The target was the ferredoxin subunit of a nitrite reductase or ring-hydroxylating dioxygenase.

Target sequence: MSIFKAILGICETKPLAEAAWERRDGKVTIDLKAAPQLAAKGGGVYLRGKGLTKPVLVVRGDDNKLYAYENSCTHGHRKIDPVPGEGKLKCCSVNHSTFSYDGKPLSGPAKHDIKRYEVRENGGRLEIKIV

Starting nanobody, numbered sequentially rather than by an antibody scheme: QLQLVESGGGLVQAGGSLRLSCTASGFAILMGWFRQGPGKEREFVASILSIGDITYYADSVKGRFTISRDNAKNTLYLQMNSLKSEDTAVYYCAAVTERIDGYVDDPSVYTYWGKGTRVTVSS

This is the structural model for those sequences.
């Protein structure tokens, strides 16, 4: 069934459980113990709602670092998935723009960086500075 | 222009069951259900591809709700069992006809929307 998903441009990142995160004062805070998808390299979650103006993608990179992005590909504004084991992100589109973990375009039609958010890990919590 | 018409909403006691239907005026590659409870944002419930019997469910409804479709009738169903008061919402049918290019639980993927059918679960 992955062939049908690829042709249709389906991405696989799932939303983080509502209880695992909160938004307050321009910041998002994630309880990492309640976010097992972020424990393994190449894992990811996305955040939507709770007053966010745009969805947020959070990724545990293949380098074991945590990254956060505005979840909008700079070509066509589609959503973004991590590509585990390849050290990059991809746009959910048949045309497959890809980006580094720094958000810089690597291949495909996108020519501009995706927006990264500043992150800080502290005491089992991840803080993301949204604005 | 695809049109979607929901039916089957109503009042039901907690623990009860209800079956929603959505008739589409044509083919859609992905159809799904979203809901909006009082004072809440619209949330994903379930979706189903027309190909391969692939289904997706929100964690809050897994094991209690079953999505299905009858492609010959262009009709989408949601069987809701073990209903809880937190299931009270307006339920919307949603569809996309060509490509998804995103997450199936993201409402922005869906181009067409019904007007909704109200479900009230009394405690």
């Amino acid at each position: 069934m992955s062939i049908f998903k690829a042709i249709l441009g389906i991405c696989e990142t799932k939303p983080l459980a509502e209880a695992a995160w909160e938004r307050r004062d321009g910041k998002v805070t994630i309880d990492l113990k309640a976010a097992p998808q972020l424990a393994a390299k190449g894992g990811g979650v996305y955040l939507r709602g709770k007053g966010l103006t745009k969805p947020v993608l959070v990724v545990r990179g293949d380098d074991n670092k945590l990254y956060a992005y505005e979840n909008s590909c700079t070509h066509g504004h589609r959503k973004i998935d991590p590509v585990p084991g390849e050290g990059k992100l991809k746009c959910c589109s048949v045309n497959h723009s890809t980006f580094s973990y720094d958000g810089k375009p690597l291949s495909g039609p996108a020519k501009h960086d995706i927006k990264r958010y500043e992150v800080r890990e502290n005491g089992g919590r991840l803080e993301i500075k949204i604005v | 222009q695809l049109q979607l018409v929901e039916s089957g909403g109503g009042l039901v006691q907690a623990g009860g069951s209800l079956r929603l239907s959505c008739t589409a005026s044509g083919f859609a590659i992905l159809m799904g259900w979203f809901r909006q409870g009082p004072g809440k944002e619209r949330e994903f419930v379930a979706s189903i591809l027309s190909i391969g019997d692939i289904t997706y469910y929100a964690d809050s409804v897994k094991g209690r709700f079953t999505i299905s479709r009858d492609n010959a009738k262009n009709t989408l169903y949601l069987q809701m069992n073990s209903l809880k008061s937190e299931d009270t919402a307006v339920y919307y049918c949603a569809a996309v006809t060509e490509r998804i290019d995103g997450y199936v639980d993201d409402p922005s993927v869906y181009t067409y929307w019904g007007k909704g059918t109200r479900v009230t679960v009394s405690s």

Every structure and binding outcome described here was predicted by computation, not measured.

The first variant carried the swap G102Y. The binder's Gly102 had formed hydrogen bonds from its backbone to the backbone of target residues Gly9 and Cys11. The result was a large predicted loss, and the starting design remained the current lead. The variant could not be placed on the target with confidence, probably because backbones paired so closely left no room for an aromatic ring.

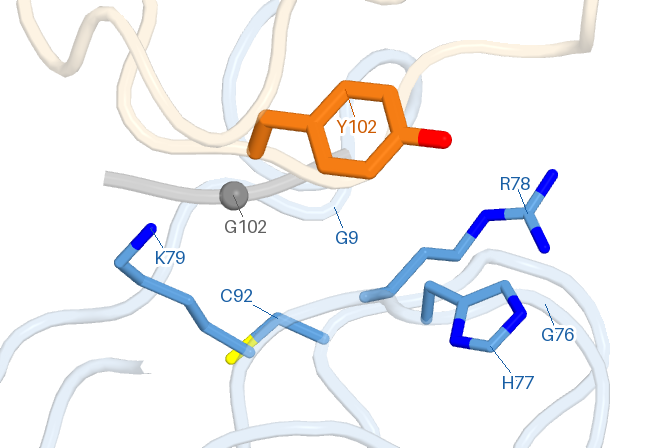
G102Y is shown near target Gly9, Arg78, Lys79 and Cys92, with the old residue gray, the new one orange and the target's residues blue. Only one of the repeated predictions is pictured each time, with dashes for its possible hydrogen bonds; the text goes by what most predictions agree on, which may be fewer bonds.

In D105Y, tyrosine replaced a binder aspartate that had rested against the target's Pro15 and hydrogen-bonded to its Tyr46. This swap was computed to be favorable, and the variant became the current lead. Tyr105 gave up the hydrogen bond but lay against both Lys14 and Pro15 of the target. Aromatic rings sit well on proline and on the hydrocarbon stem of lysine, so the broader contact may have outweighed the lost bond.

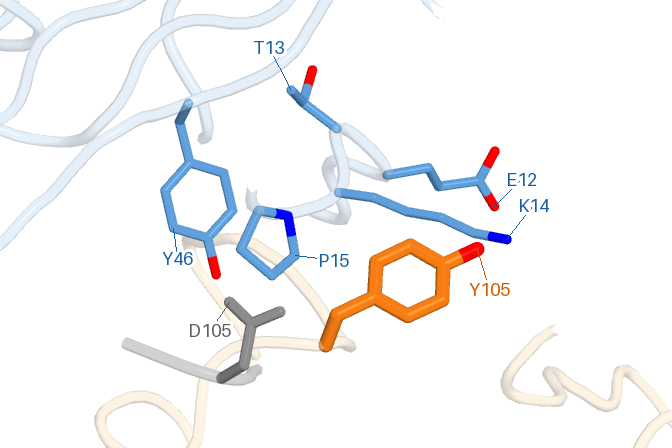
D105Y is shown with target residues Glu12 through Pro15 and Tyr46.

Y105A then put alanine in place of that tyrosine, which had covered target Lys14 and Pro15. A large predicted loss followed, so Tyr105 was kept. No reliable binding arrangement emerged. A methyl group presumably supplied neither the broad surface of tyrosine nor the hydrogen bond of the original aspartate.

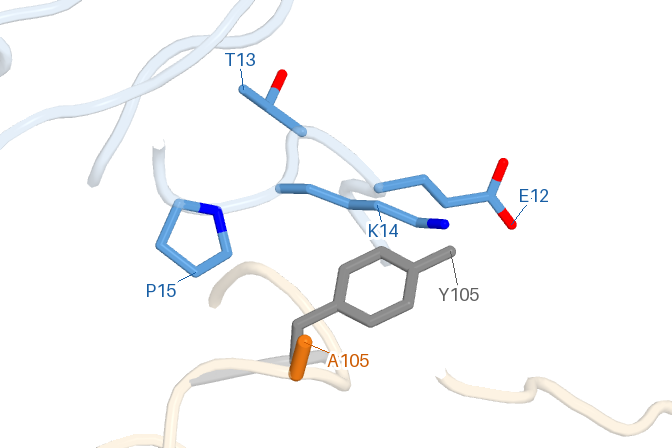
Y105A is overlaid on the earlier pose beside target Glu12 through Pro15.

The swap Y103R altered a binder residue that had touched the target's Cys11, Thr13, Tyr46 and Lys79 and hydrogen-bonded to its Asn71 and the backbone of its Ile80. It was computed to be strongly unfavorable and was discarded. The binder's position became uncertain. Flexible, charged arginine probably could not reproduce the fit of a rigid ring tipped with a hydroxyl.

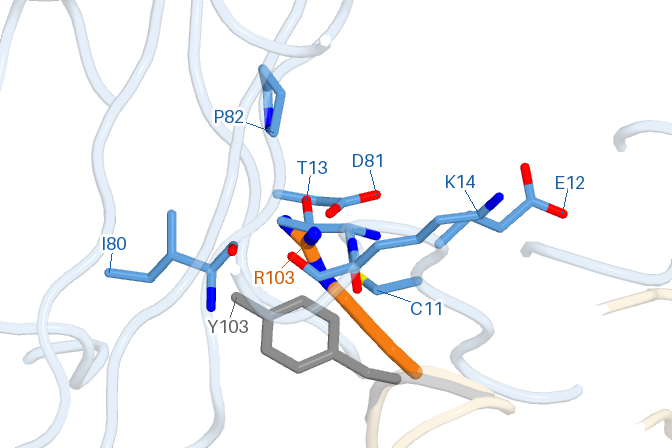
Y103R is overlaid on the earlier pose near target Cys11, Thr13 and Ile80.

Binder Ile100, changed in I100D, had nestled against target Leu8 and Ile10 while its backbone bonded to that of Leu8. The predicted loss was large, and isoleucine stayed. The model found no convincing complex, plausibly because a carboxylate is costly to strip of water and gains little from hydrophobic neighbors.

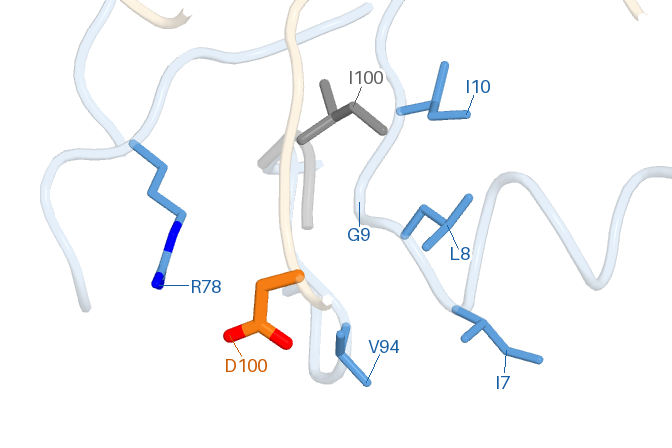
I100D is overlaid on the earlier pose near target Leu8, Ile10, Arg78 and Val94.

L49Y introduced tyrosine where the binder's Leu49 had leaned on target Ile10. Relative to the current lead, it was computed to be highly unfavorable and was dropped. No dependable placement was found, which suggested that a larger, more polar ring fitted this aliphatic contact poorly.

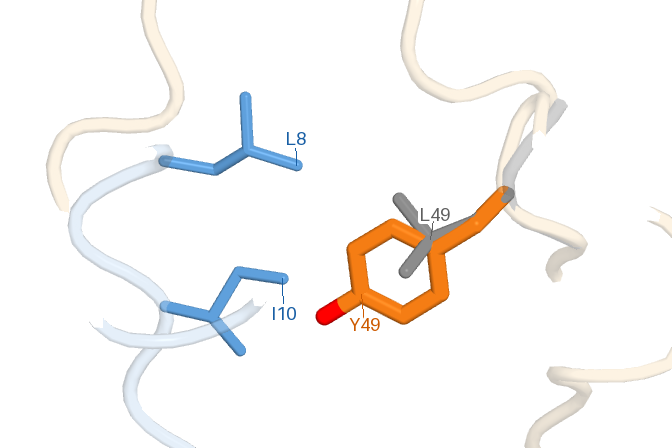
L49Y is overlaid on the earlier pose beside target Leu8 and Ile10.

With L49W, the same leucine beside target Ile10 became tryptophan. This gave a predicted loss, and Leu49 was retained. The binder adopted a different pose, in which Trp49 met the target's Pro36. Both swaps at this position were consistent with too little room for an aromatic side chain at the original site.

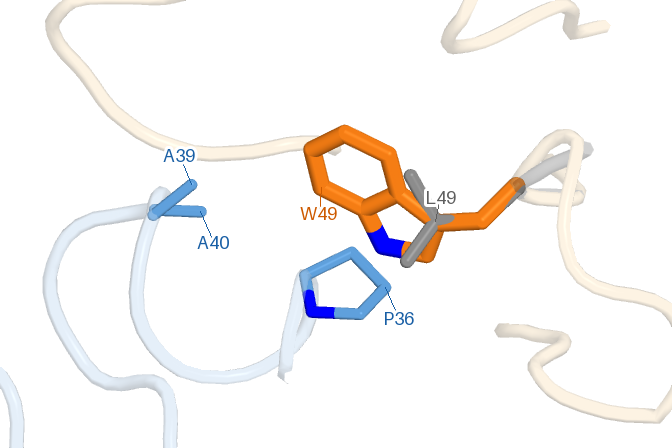
L49W is shown near target Pro36, Ala39 and Ala40, with the old binder overlaid on the new pose.

The next variant, V104E, replaced a binder valine that had only grazed target Ile10. It brought a large predicted loss and was set aside. The complex was no longer well defined. So light a contact did not explain the size of the effect, although a charge beside a hydrophobic target residue may have contributed.

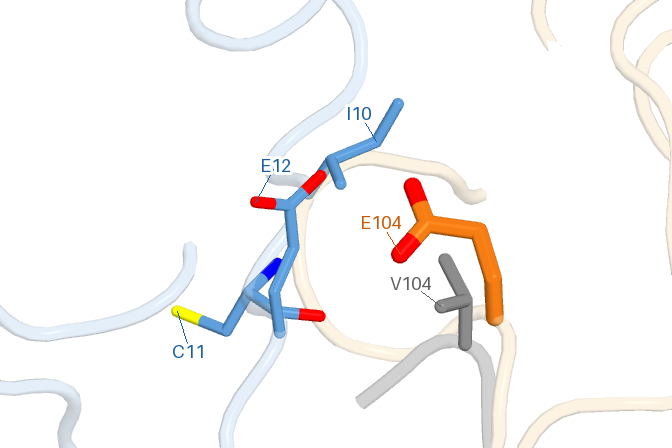
V104E is overlaid on the earlier pose beside target Ile10, Cys11 and Glu12.

G102P returned to the binder glycine whose backbone had paired with target Gly9 and Cys11. Proline was computed to be very unfavorable, leaving the current lead unchanged. The variant had no trustworthy pose. Proline lacks an amide hydrogen and restricts backbone angles, and either property, or simply its added bulk, could have disrupted the pairing.

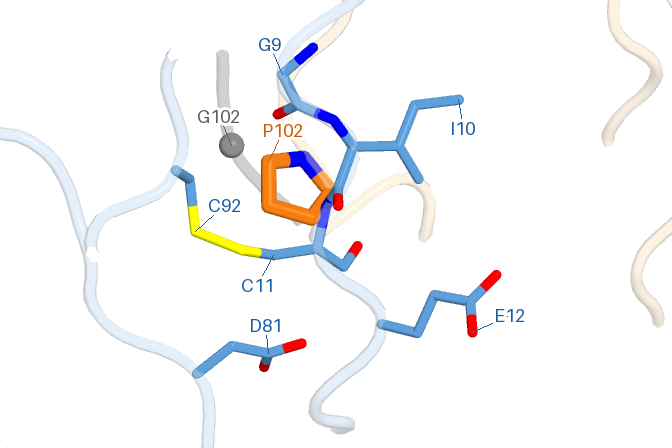
G102P is overlaid on the earlier pose near target Gly9, Cys11 and Cys92.

D101E lengthened an acidic binder side chain by one methylene group. Asp101 had made backbone hydrogen bonds with target Leu8 and Gly9, touched target Arg78 and Ser93, and formed a salt bridge with that arginine. The swap produced a predicted gain and joined D105Y in the current lead. Glu101 preserved those interactions and also reached the target's Val94, touching it and hydrogen-bonding to its backbone. Elsewhere, the binder's Arg99 no longer lay close to the like charge of target Arg78. The extra reach probably helped, perhaps along with reduced repulsion.

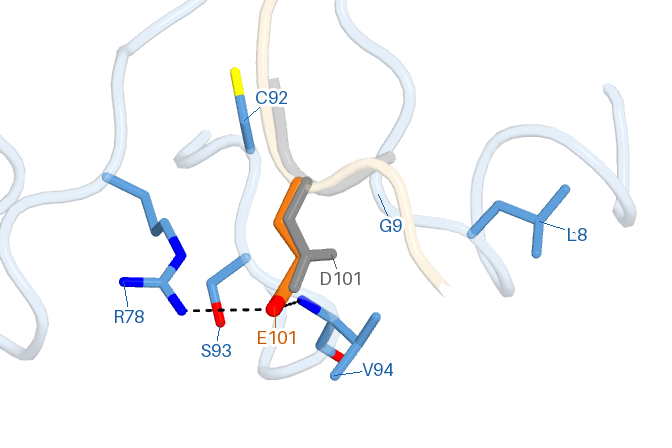
D101E is shown with target Leu8, Gly9, Arg78, Ser93 and Val94.

In the current lead, the binder's Tyr105 now stretched along target Glu12, Thr13, Lys14 and Pro15, and Y105L exchanged it for leucine. The outcome was a large predicted loss, so tyrosine stayed. As with alanine, no credible complex was obtained. Hydrophobicity alone seemed insufficient, since leucine offered neither a flat ring nor a polar group for this largely polar stretch.

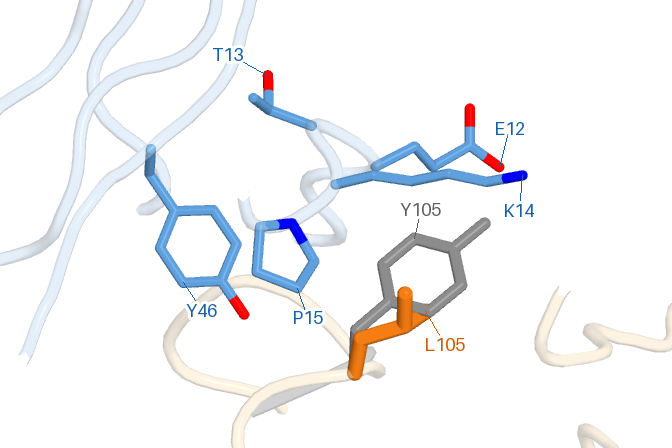
Y105L is overlaid on the earlier pose beside target Glu12 through Pro15 and Tyr46.

G102L placed leucine at the binder glycine that had bonded to the main chain of target Gly9 and Cys11. The swap was computed to be strongly unfavorable and was not kept. Its binding mode was unresolved. Aromatic, cyclic and branched side chains had now fared alike, suggesting that this position depended on glycine's small size or conformational freedom.

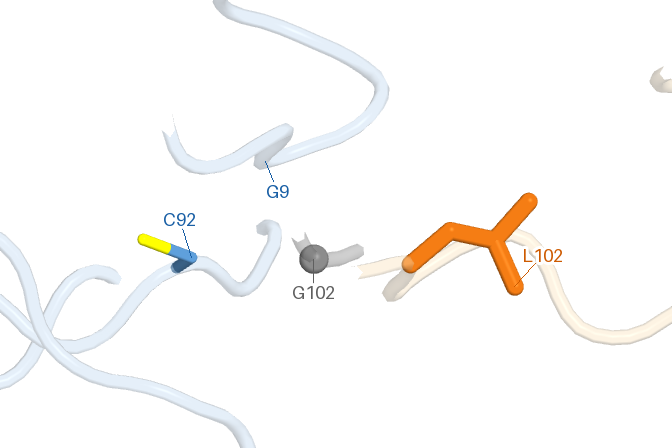
G102L is shown with target Gly9 and Cys92.

D106K reversed the charge of a binder aspartate that had lightly brushed target Tyr46 and Arg48. A large predicted loss resulted, and Asp106 was retained. The binder shifted to another pose, where Lys106 had no consistent contact with the target. Repulsion from the target's Arg48 was a possible cause, though the faint original contacts left this uncertain.

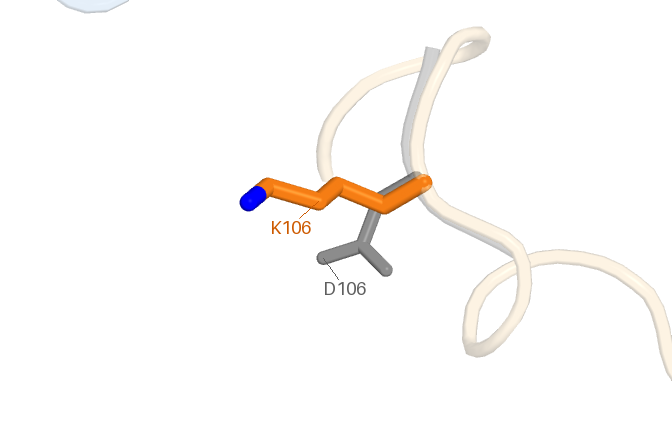
D106K is shown with the old binder overlaid on the new pose.

I100D was then made in the design containing Glu101, where binder Ile100 still touched target Leu8 and Ile10 and paired with the Leu8 backbone. Once again it was computed to be highly unfavorable and was discarded. The binder could not be reliably positioned, so the added contacts of its neighboring glutamate apparently did not make the hydrophobic contact dispensable.

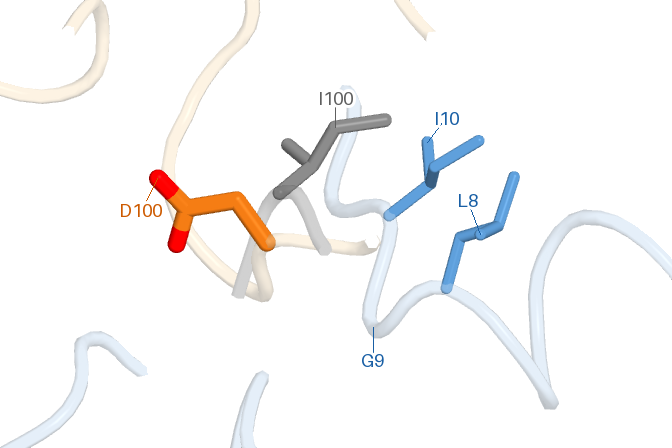
I100D is overlaid on the earlier pose beside target Leu8, Gly9 and Ile10.

V104S substituted serine for binder Val104, whose backbone by this stage hydrogen-bonded to that of target Cys11. The predicted loss was large, and the current lead stood. No well-supported pose remained. Serine can make the same backbone bond, so the contact alone did not account for this. Since glutamate had also been unfavorable, valine's nonpolar, beta-branched side chain may have helped hold the loop in shape.

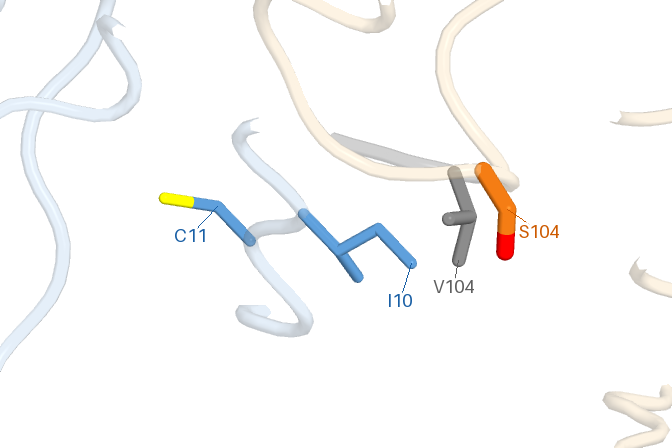
V104S is overlaid on the earlier pose beside target Ile10 and Cys11.

The best design overall combined D105Y and D101E. It represented a large predicted gain over the starting nanobody, although its interface was modelled with only moderate confidence.

Final sequence: QLQLVESGGGLVQAGGSLRLSCTASGFAILMGWFRQGPGKEREFVASILSIGDITYYADSVKGRFTISRDNAKNTLYLQMNSLKSEDTAVYYCAAVTERIEGYVYDPSVYTYWGKGTRVTVSS

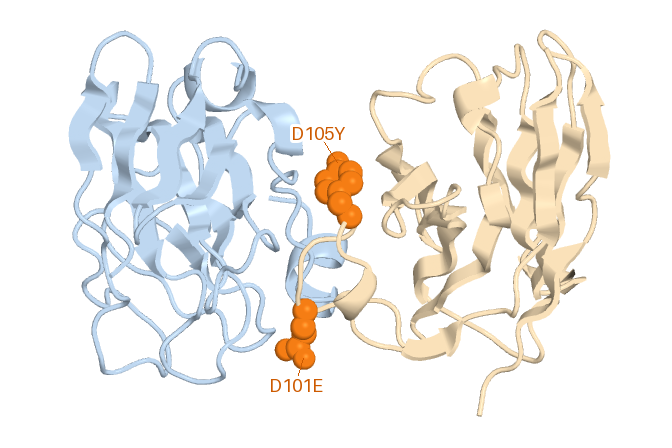
The whole final complex is shown with the target pale blue, the binder pale orange and the side chains from D101E and D105Y as orange spheres.

The predictions favored a binder whose residues 100 to 105 ran along the target from Leu8 to Pro15, held by backbone hydrogen bonds to its Leu8, Gly9 and Cys11. Binder position 100 called for a hydrophobic side chain against target Leu8 and Ile10, and position 101 for an acid long enough to engage both target Arg78 and the Val94 backbone. Glycine was preferred at 102 and valine at 104. Tyrosine did best at 103, where it combined packing with hydrogen bonds, and at 105, where it covered target Glu12 through Pro15. Outside this segment, the binder's Leu49 and Asp106 were best left in place.

The changes predicted to be worth avoiding in the binder were a side chain at 102, aromatic bulk at 49, an acid at 100, polar residues at 104, positive charge at 103 or 106, and aliphatic substitutes for the ring at 105.